# Tuning an antibody against a MafI family immunity protein

The target is a MafI family immunity protein from Thermomonosporaceae: MNLFRTHEDYIELRRWESRLAALLESLADRLDIAEREDAAEYLAHGESGLLIEFVADWIGEDERPITDEERAVLLALAGELDEQVRDRVARSLSPPGGAGGL

The starting binder is an antibody Fv: VH: QVQLQQSGPRLVRPSQTLSLTCAISGDSVTKYFVAWSWIRQSPSRGLEWLGRTSYRSSWLDDYAVSVKSRITVNPDTSRNQFTLQLNSVTPEDTALYYCARQSFERKEGYHAFAYWGQGTLVTVSS VL: QSALTQPASVSGSPGQSITISCTGTSSVNIEVRGVSWYQQHPDKAPKVLLYEDSSRASGVSSRFSGSKSGNTASLTISGLQAEDQADYHCSSYPNPFSQVFGGGTKLTVL

Structure prediction before any mutation:
């Protein structure tokens, strides 16, 4: 009963992962070689949720360019995993003036 | 003022389980963007990273290949600590064991170990 | 047989500069991944000196500097002092899920 929830759960996960891969391709010129290599390792290791948070940190810490579309997709993918993940991603993508003053 | 305080037995017999505890003060074991690691040191092998646990919505564990079949790193949120369990020990596991906090934030040193426990010398002997 | 190669020992006289190397192996490419350096006095835990190849940790003297060229990182200690006599370790990561250390270098101040 709990080995797989449904065939649709598997298909939905595969579609989510495809959307993440497309987002990473769109962001590729904003990531350095080590970050792109680490991203591939996170995906291969089944750590896509952790990868989303690292991508948000990498982009946000250095204030790297991100389009409104890319931001929206990143937040949507995070929110589909967990509301707390979405909130952390949103904070990471915020300008450092609000977060960096700690 | 993050501080890591180690405890646990110093003598373990071969084939038994080595268990050590690292108590955390000035920080939470659930702190984001850090990992809680065990590292050991012997005169012949130097420093050897064994494994870690980290928290992101759930607990994530990573273990060195050399010990992966025998190691568990367990967090304890209620006591704000984490433990090492190393099963089926042999005299080759005799070492000085450290706990350490590793950062995943670039401004704190990405993958660097800035906080260490005091060390526990564990002897594996009959 | 360490994943990162360091000389076993180096020595220098007070006031001189010395350099300790850390070279990646076939399994650990440090050309693009950061290296951290640790000082360890006898019977003490390691203390982080540098991270990300050359960034000094808080409270670390500017006598400690780091660089990296290709697959070799270097720790340089200028103005060598007696208290610098210690073991020095480099560390890096072959992938985001694991860590490795060099074999360590014993620095003797003569």
């Amino acid at each position: 009963m709990n080995l797989f929830r449904t065939h649709e759960d598997y298909i939905e996960l595969r579609r989510w992962e495809s959307r993440l891969a497309a987002l990473l391709e769109s962001l590729a010129d904003r990531l350095d070689i080590a970050e792109r290599e680490d991203a591939a390792e996170y995906l291969a290791h089944g750590e896509s949720g952790l990868l989303i948070e690292f991508v948000a940190d990498w982009i946000g810490e250095d204030e790297r360019p991100i389009t409104d579309e890319e931001r929206a997709v990143l937040l949507a993918l995070a929110g589909e995993l967990d509301e707390q993940v979405r909130d952390r991603v949103a904070r990471s993508l915020s300008p450092p003036g609000g977060a960096g003053g700690l | 003022q993050v501080q890591l305080q180690q405890s646990g037995p110093r003598l373990v017999r071969p084939s038994q389980t080595l268990s050590l505890t690292c108590a955390i003060s000035g920080d939470s074991v659930t702190k984001y963007f850090v990992a809680w690691s065990w590292i050991r040191q012997s005169p012949s092998r130097g420093l050897e990273w064994l494994g870690r646990t980290s928290y992101r919505s759930s607990w994530l564990d990573d273990y060195a290949v050399s010990v992966k079949s025998r190691i568990t790193v367990n967090p304890d949120t209620s006591r704000n600590q984490f433990t090492l369990q190393l099963n089926s020990v042999t005299p080759e596991d005799t070492a000085l064991y450290y706990c350490a906090r590793q950062s995943f934030e670039r401004k704190e040193g990405y993958h660097a170990f800035a906080y260490w426990g005091q060390g526990t010398l564990v002897t594996v002997s009959s | 047989q360490s994943a990162l190669t360091q000389p076993a020992s180096v020595s220098g006289s007070p006031g001189q500069s010395i350099t300790i190397s850390c070279t990646g192996t076939s399994s650990v490419n440090i050309e693009v991944r950061g290296v951290s350096w640790y000082q360890q006095h006898p019977d003490k835990a390691p203390k982080v000196l540098l991270y990300e190849d050359s960034s000094r940790a808080s409270g670390v003297s500017s006598r400690f500097s780091g660089s990296k060229s290709g697959n070799t990182a270097s720790l340089t200690i200028s103005g060598l002092q007696a208290e610098d006599q210690a073991d020095y370790h480099c560390s890096s990561y072959p992938n985001p899920f694991s860590q490795v250390f060099g074999g360590g270098t014993k620095l003797t101040v003569l």

The site is mostly helical and rich in acidic residues, including Asp32, Glu35, Asp38, Glu53, Asp57 and Glu61. Among them lie the greasier side chains of Tyr42, Leu50, Phe54 and Trp58, with positively charged Arg88 nearby.

All structures here are computational models, and all binding outcomes are predicted by scoring them rather than measured.

Antibody residues carry H: for the heavy chain or L: for the light chain, and target residues have no prefix. Numbering is sequential along each chain. The starting design is the current lead until a variant outranks it.

## 1. What happens when two tyrosines change size?

H:Y32S + L:Y93W ranks far worse than the start. H:Tyr32 in CDR-H1 rests against Arg88, while L:Tyr93 in CDR-L3 only grazes Asp38. Serine removes a ring and tryptophan adds bulk, but the variant cannot be placed reliably on the target, so the cause stays open.

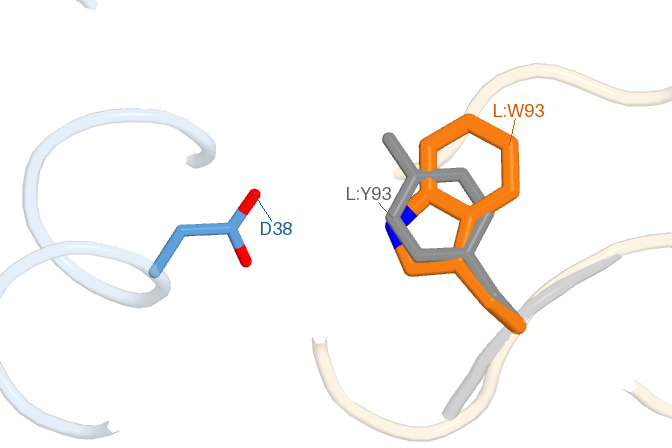
L:Y93W near Asp38, overlaid on the earlier pose, with the old side chain gray, the new one orange and target residues blue. Dashes in these pictures mark polar contacts in a single prediction; only those that persist from model to model count as bonds in the text.

## 2. Can neutral side chains stand in for two arginines?

The calculation strongly disfavors H:R56T + L:R33Q. In the current lead, H:Arg56 in CDR-H2 touches Leu50 and forms a salt bridge with Glu53, and L:Arg33 in CDR-L1 pairs with Asp38. No dependable binding mode emerges for the variant. Its shorter, uncharged side chains may give up both reach and attraction to the acidic surface.

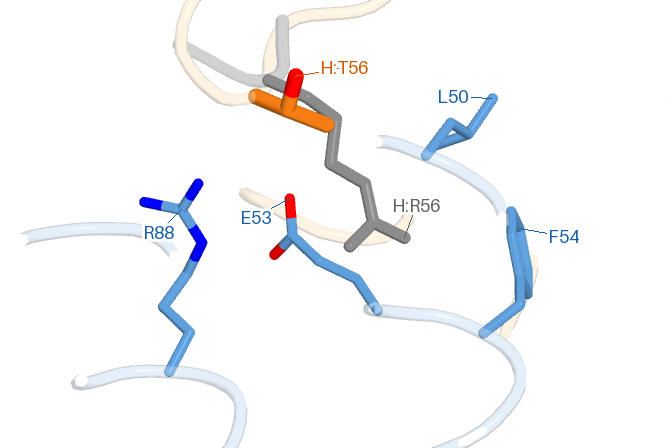
H:R56T overlaid on the earlier pose, with Leu50, Glu53, Phe54 and Arg88.

## 3. How does leucine fare in the two CDR3 loops?

H:F104L + L:P96L is far inferior by the score. H:Phe104 normally meets Phe54, and L:Pro96 nestles against Asp38, Glu41 and Tyr42. The variant's placement is uncertain. Leucine is neither flat like phenylalanine nor rigid like proline, so hydrophobicity alone seems insufficient at one or both positions.

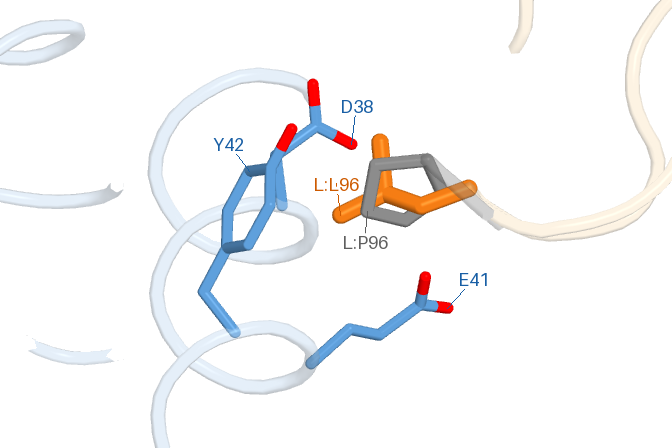
L:P96L beside Asp38, Glu41 and Tyr42.

## 4. Do two conservative edits register?

H:Y32F + H:L60I ranks about level with the current lead and is not kept. H:Phe32 still leans on Arg88, and H:Ile60 meets Leu50 as leucine did. L:Asn95 also comes against Glu41. The tyrosine hydroxyl appears dispensable.

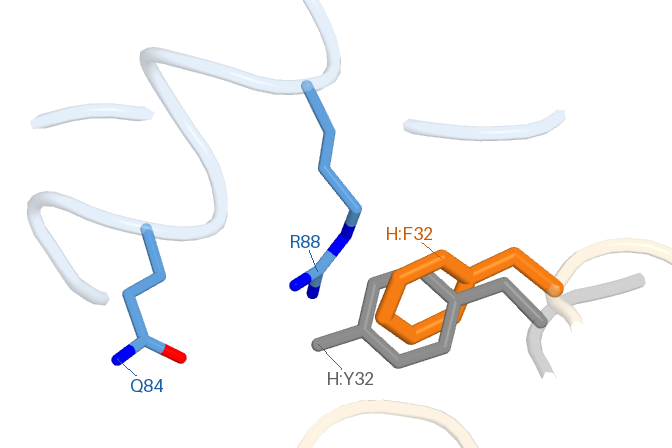
H:Y32F near Gln84 and Arg88.

## 5. What about phenylalanine in CDR-H1 with arginine in CDR-H3?

Predicted affinity increases with H:Y32F + H:Y110R, which becomes the current lead. H:Phe32 retains the Arg88 contact. H:Tyr110 only skimmed Asp38, Tyr42, Phe54 and Trp58, whereas H:Arg110 forms a salt bridge with Glu35. Trading marginal contacts for a charge pair is a plausible explanation, although neither edit is tested alone.

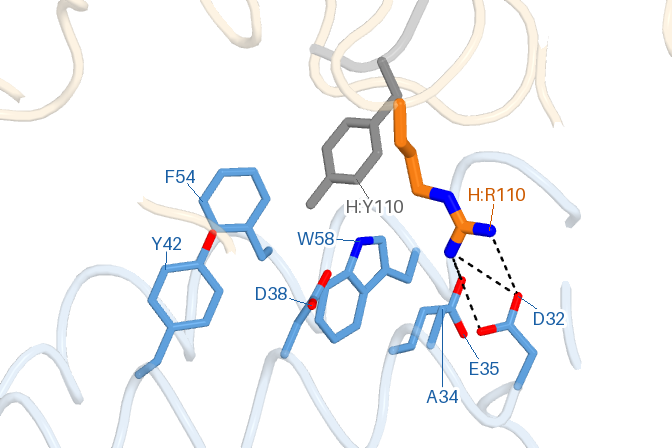
H:Y110R among Asp32, Glu35, Asp38, Tyr42, Phe54 and Trp58.

## 6. What comes of adding a ring and removing an acid?

H:L60Y + H:E105G is favored by the calculation, and both edits carry forward. H:Tyr60 takes over leucine's contact with Leu50, and H:Gly105, like the glutamate before it, hardly reaches Glu61. Elsewhere, H:Phe33 now meets Glu61, while H:Ser57 gains a backbone hydrogen bond to Glu53 and contact with Gln84. Removing a negative charge near an acidic surface may help, as may small loop adjustments.

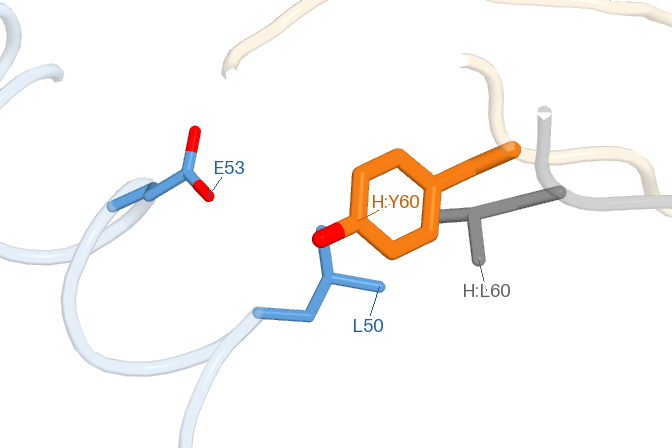
H:L60Y next to Leu50 and Glu53.

## 7. Can two CDR3 aromatics be made smaller?

H:F104V + L:Y93N is predicted to bind much more weakly. H:Val104 loses the contact with Phe54, and L:Asn93 loses tyrosine's light touch on Ala34 and Asp38. Neither finds a stable partner, though H:Arg110 adds packing against Glu35. As in trial 3, losing the H:Phe104 ring is a likely but unisolated cause.

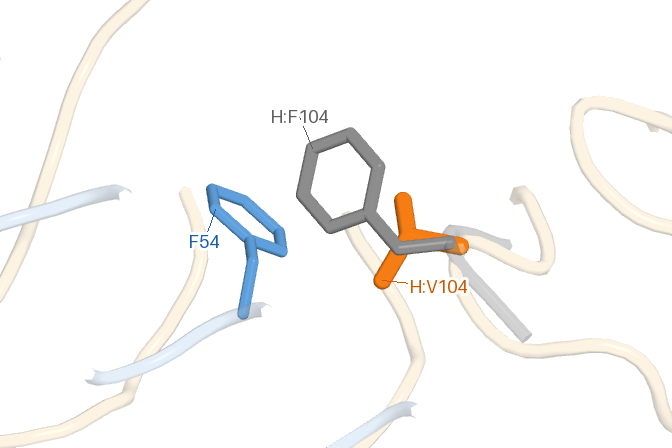
H:F104V facing Phe54.

## 8. How do arginine and phenylalanine suit the CDR3 loops?

H:F104R + L:P96F ranks far worse, and the model settles on no trustworthy complex. The edits put a charge where H:Phe104 met Phe54, and a large ring where L:Pro96 met Asp38, Glu41 and Tyr42. Even on an acidic target, arginine may be a poor fit opposite a nonpolar patch.

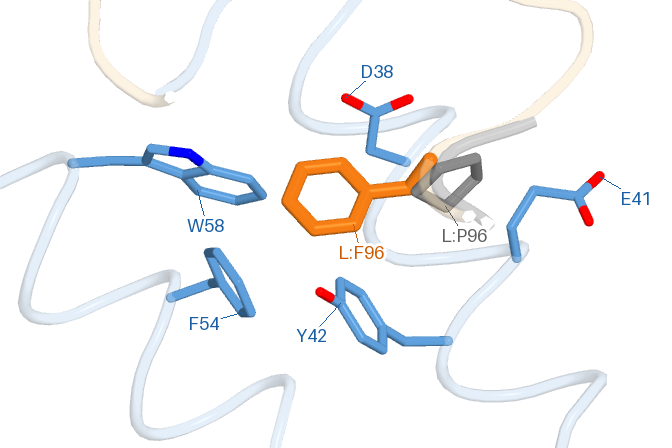
L:P96F with Asp38, Glu41, Tyr42, Phe54 and Trp58.

## 9. What if that light-chain edit has a different partner?

H:F33Y + L:P96F is inferior to the current lead by the score. H:Phe33 lay against Phe54, Asp57, Trp58 and Glu61. Tyrosine keeps the two acids and hydrogen-bonds to the Ser92 backbone, but leaves both aromatics. L:Phe96 exchanges Glu41 for Phe54, so the new contacts apparently do not repay the old. The milder setback also hints that H:F104R contributed to the drop in trial 8.

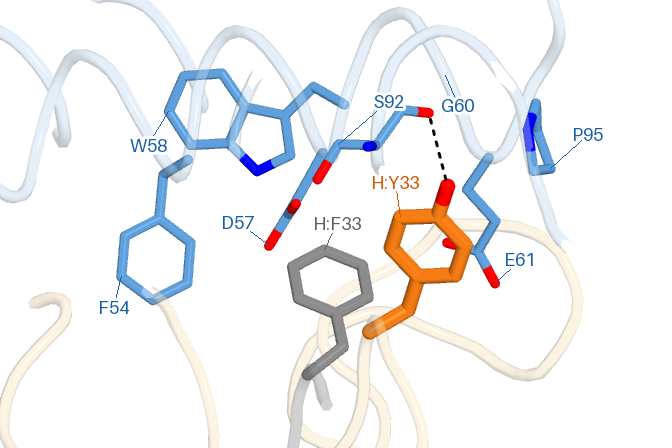
H:F33Y among Phe54, Asp57, Trp58, Glu61 and Ser92.

## 10. Does CDR-H2 accommodate two phenylalanines?

Predicted affinity decreases with H:Y55F + H:S57F. H:Phe55 loses tyrosine's faint contact with Arg88. H:Phe57 keeps the backbone hydrogen bond to Glu53 and lies against Asp82 and Val85, but lacks serine's side-chain bond to Glu53. That missing bond may matter, as may H:Phe33 slipping away from Glu61.

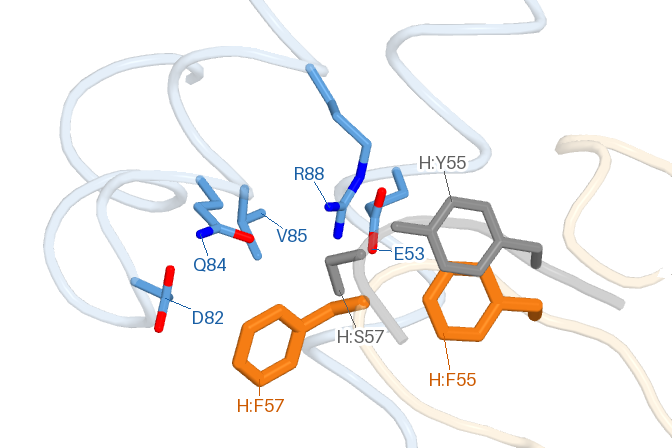
H:Y55F + H:S57F with Glu53, Asp82, Gln84, Val85 and Arg88.

## 11. What do long, flexible side chains do in the CDR1 loops?

H:F32K + L:V32M leaves the ranking essentially unchanged, so the current lead stays. H:Lys32 merely brushes Arg88 and Ser92, where phenylalanine sat against Arg88. L:Met32 preserves valine's contact with Ile33 and extends to Glu37. A loss and a gain may cancel, or both positions may be tolerant.

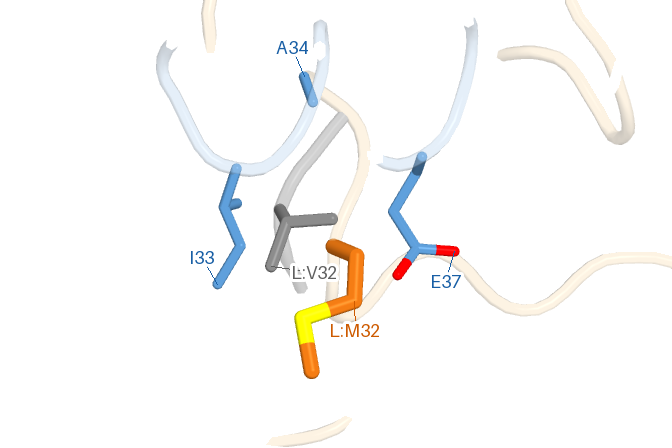
L:V32M beside Ile33, Ala34 and Glu37.

## 12. How does the interface respond to two glutamates?

H:F33E + H:R56E is heavily disfavored by the calculation. In the current lead, H:Phe33 covers Phe54 and Trp58, while H:Arg56 lies along Leu50, Glu53 and Phe54. The variant has no reliable placement, but carboxylates here would probably pack poorly and repel Glu53, Asp57 and Glu61.

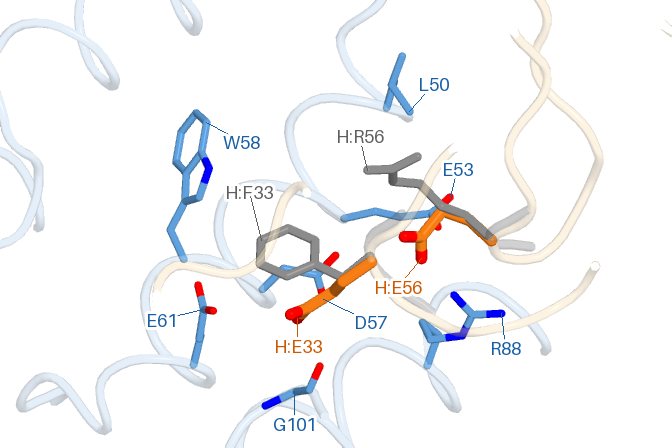
H:F33E + H:R56E overlaid on the earlier pose, with Leu50, Glu53, Asp57, Trp58, Glu61 and Arg88.

## 13. Can aspartate replace proline in CDR-L3?

L:P96D alone ranks worse. Aspartate hydrogen-bonds to Tyr42, but loses proline's contact with Glu41 and brings a negative charge close to Asp38. Farther away, H:Phe104 leaves Phe54 and H:Arg110 loses a salt bridge to Asp32. Repulsion and a less constrained loop could both unsettle the interface.

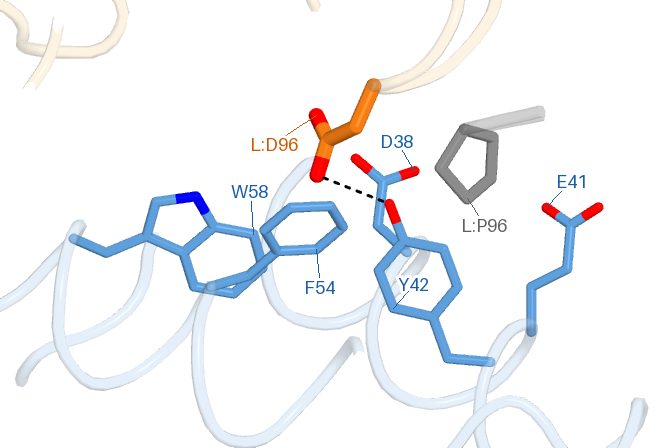
L:P96D among Asp38, Glu41, Tyr42, Phe54 and Trp58.

## 14. Can tyrosine replace arginine in CDR-H2?

H:R56Y alone is predicted to bind more tightly and joins the current lead. Tyrosine keeps the packing against Leu50, Glu53 and Phe54, and hydrogen-bonds to Asp57. The gain comes despite losing a backbone bond to Arg88, along with H:Ser57's backbone bond to Glu53 and its contacts with Gln84 and Val85. A neutral ring with a polar tip probably suits this mixed surface, and it avoids putting a positive charge near Arg88.

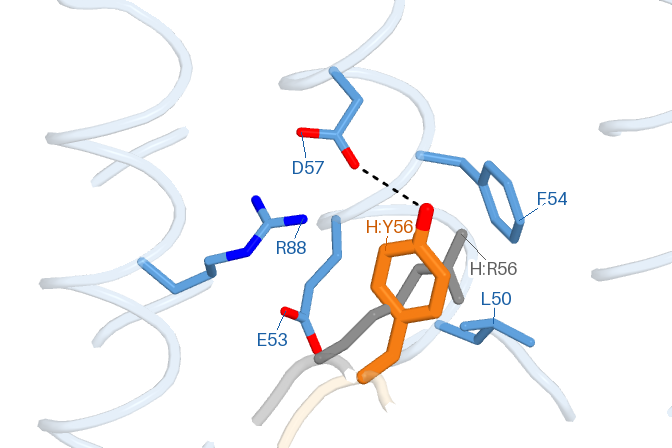
H:R56Y with Leu50, Glu53, Phe54, Asp57 and Arg88.

## 15. What follows from editing two serines?

H:S58R + L:S55T is about even by the score and is set aside. Neither serine has a lasting contact with the target. H:Arg58 just reaches Glu47, and L:Thr55 in CDR-L2 remains unengaged. Extra positive charge seems to offer little without a well-placed partner.

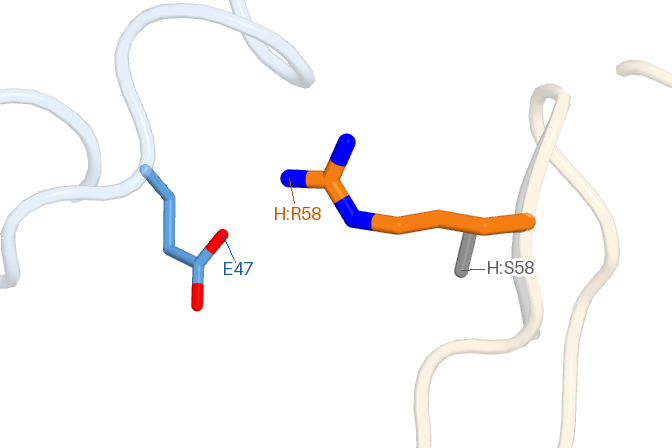
H:S58R near Glu47.

## 16. What if one loop gives up a tyrosine and another acquires one?

The calculation disfavors H:Y55L + L:R33Y. Neither H:Tyr55 nor its replacement holds on to the target. L:Tyr33 touches Ala34 and Glu37 and hydrogen-bonds to Asp38, but forfeits arginine's salt bridges to both acids. Those charge pairs probably outweigh the new contacts, even with backbone bonds restored at H:Tyr56 and H:Ser57, though an indirect effect of H:Y55L is possible.

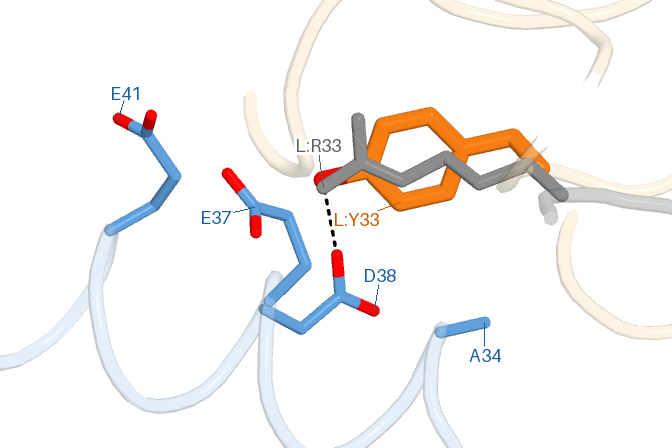
L:R33Y beside Ala34, Glu37, Asp38 and Glu41.

## The best design and what the target wants

The best design comes from trial 14. It carries H:Y32F + H:R56Y + H:L60Y + H:E105G + H:Y110R, ranks far better than the start and has a confidently modelled interface.

Its sequence is: VH: QVQLQQSGPRLVRPSQTLSLTCAISGDSVTKFFVAWSWIRQSPSRGLEWLGRTSYYSSWYDDYAVSVKSRITVNPDTSRNQFTLQLNSVTPEDTALYYCARQSFGRKEGRHAFAYWGQGTLVTVSS VL: QSALTQPASVSGSPGQSITISCTGTSSVNIEVRGVSWYQQHPDKAPKVLLYEDSSRASGVSSRFSGSKSGNTASLTISGLQAEDQADYHCSSYPNPFSQVFGGGTKLTVL

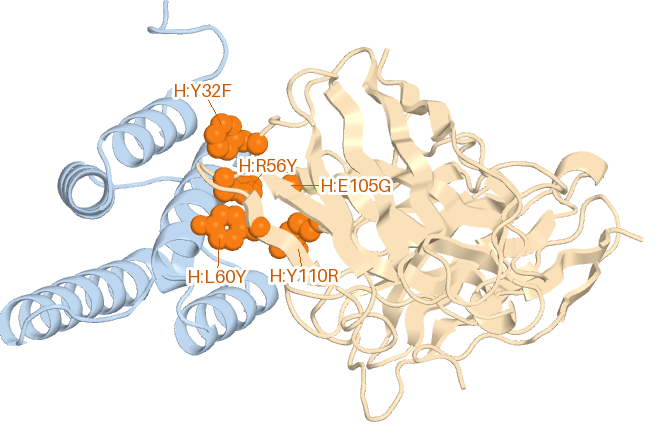
The final complex, with the target pale blue, the binder pale orange and side chains that differ from the start as orange spheres.

The predictions favor aromatic rings over the target's nonpolar patch. H:Phe33, H:Tyr56 and H:Phe104 gather around Phe54, and H:Tyr60 covers Leu50. Nearby, compact L:Pro96 and the unvaried L:Phe97 fit against Glu41 and Tyr42. H:Phe32, against Arg88, appears more open to substitution.

They also favor positive charges that meet specific acids: H:Arg106 and H:Arg110 at Asp32 and Glu35, and L:Arg33 at Glu37 and Asp38. Hydroxyl groups serve other acids, with H:Tyr56 bonding to Asp57 and H:Ser57 to Glu53.

The calculations argue against adding acids opposite the target's own, removing the rings of H:Phe33 or H:Phe104, neutralizing L:Arg33, or replacing L:Pro96. Most of this evidence comes from paired edits. The cleanest predicted preferences are for H:Tyr56 over arginine and L:Pro96 over aspartate.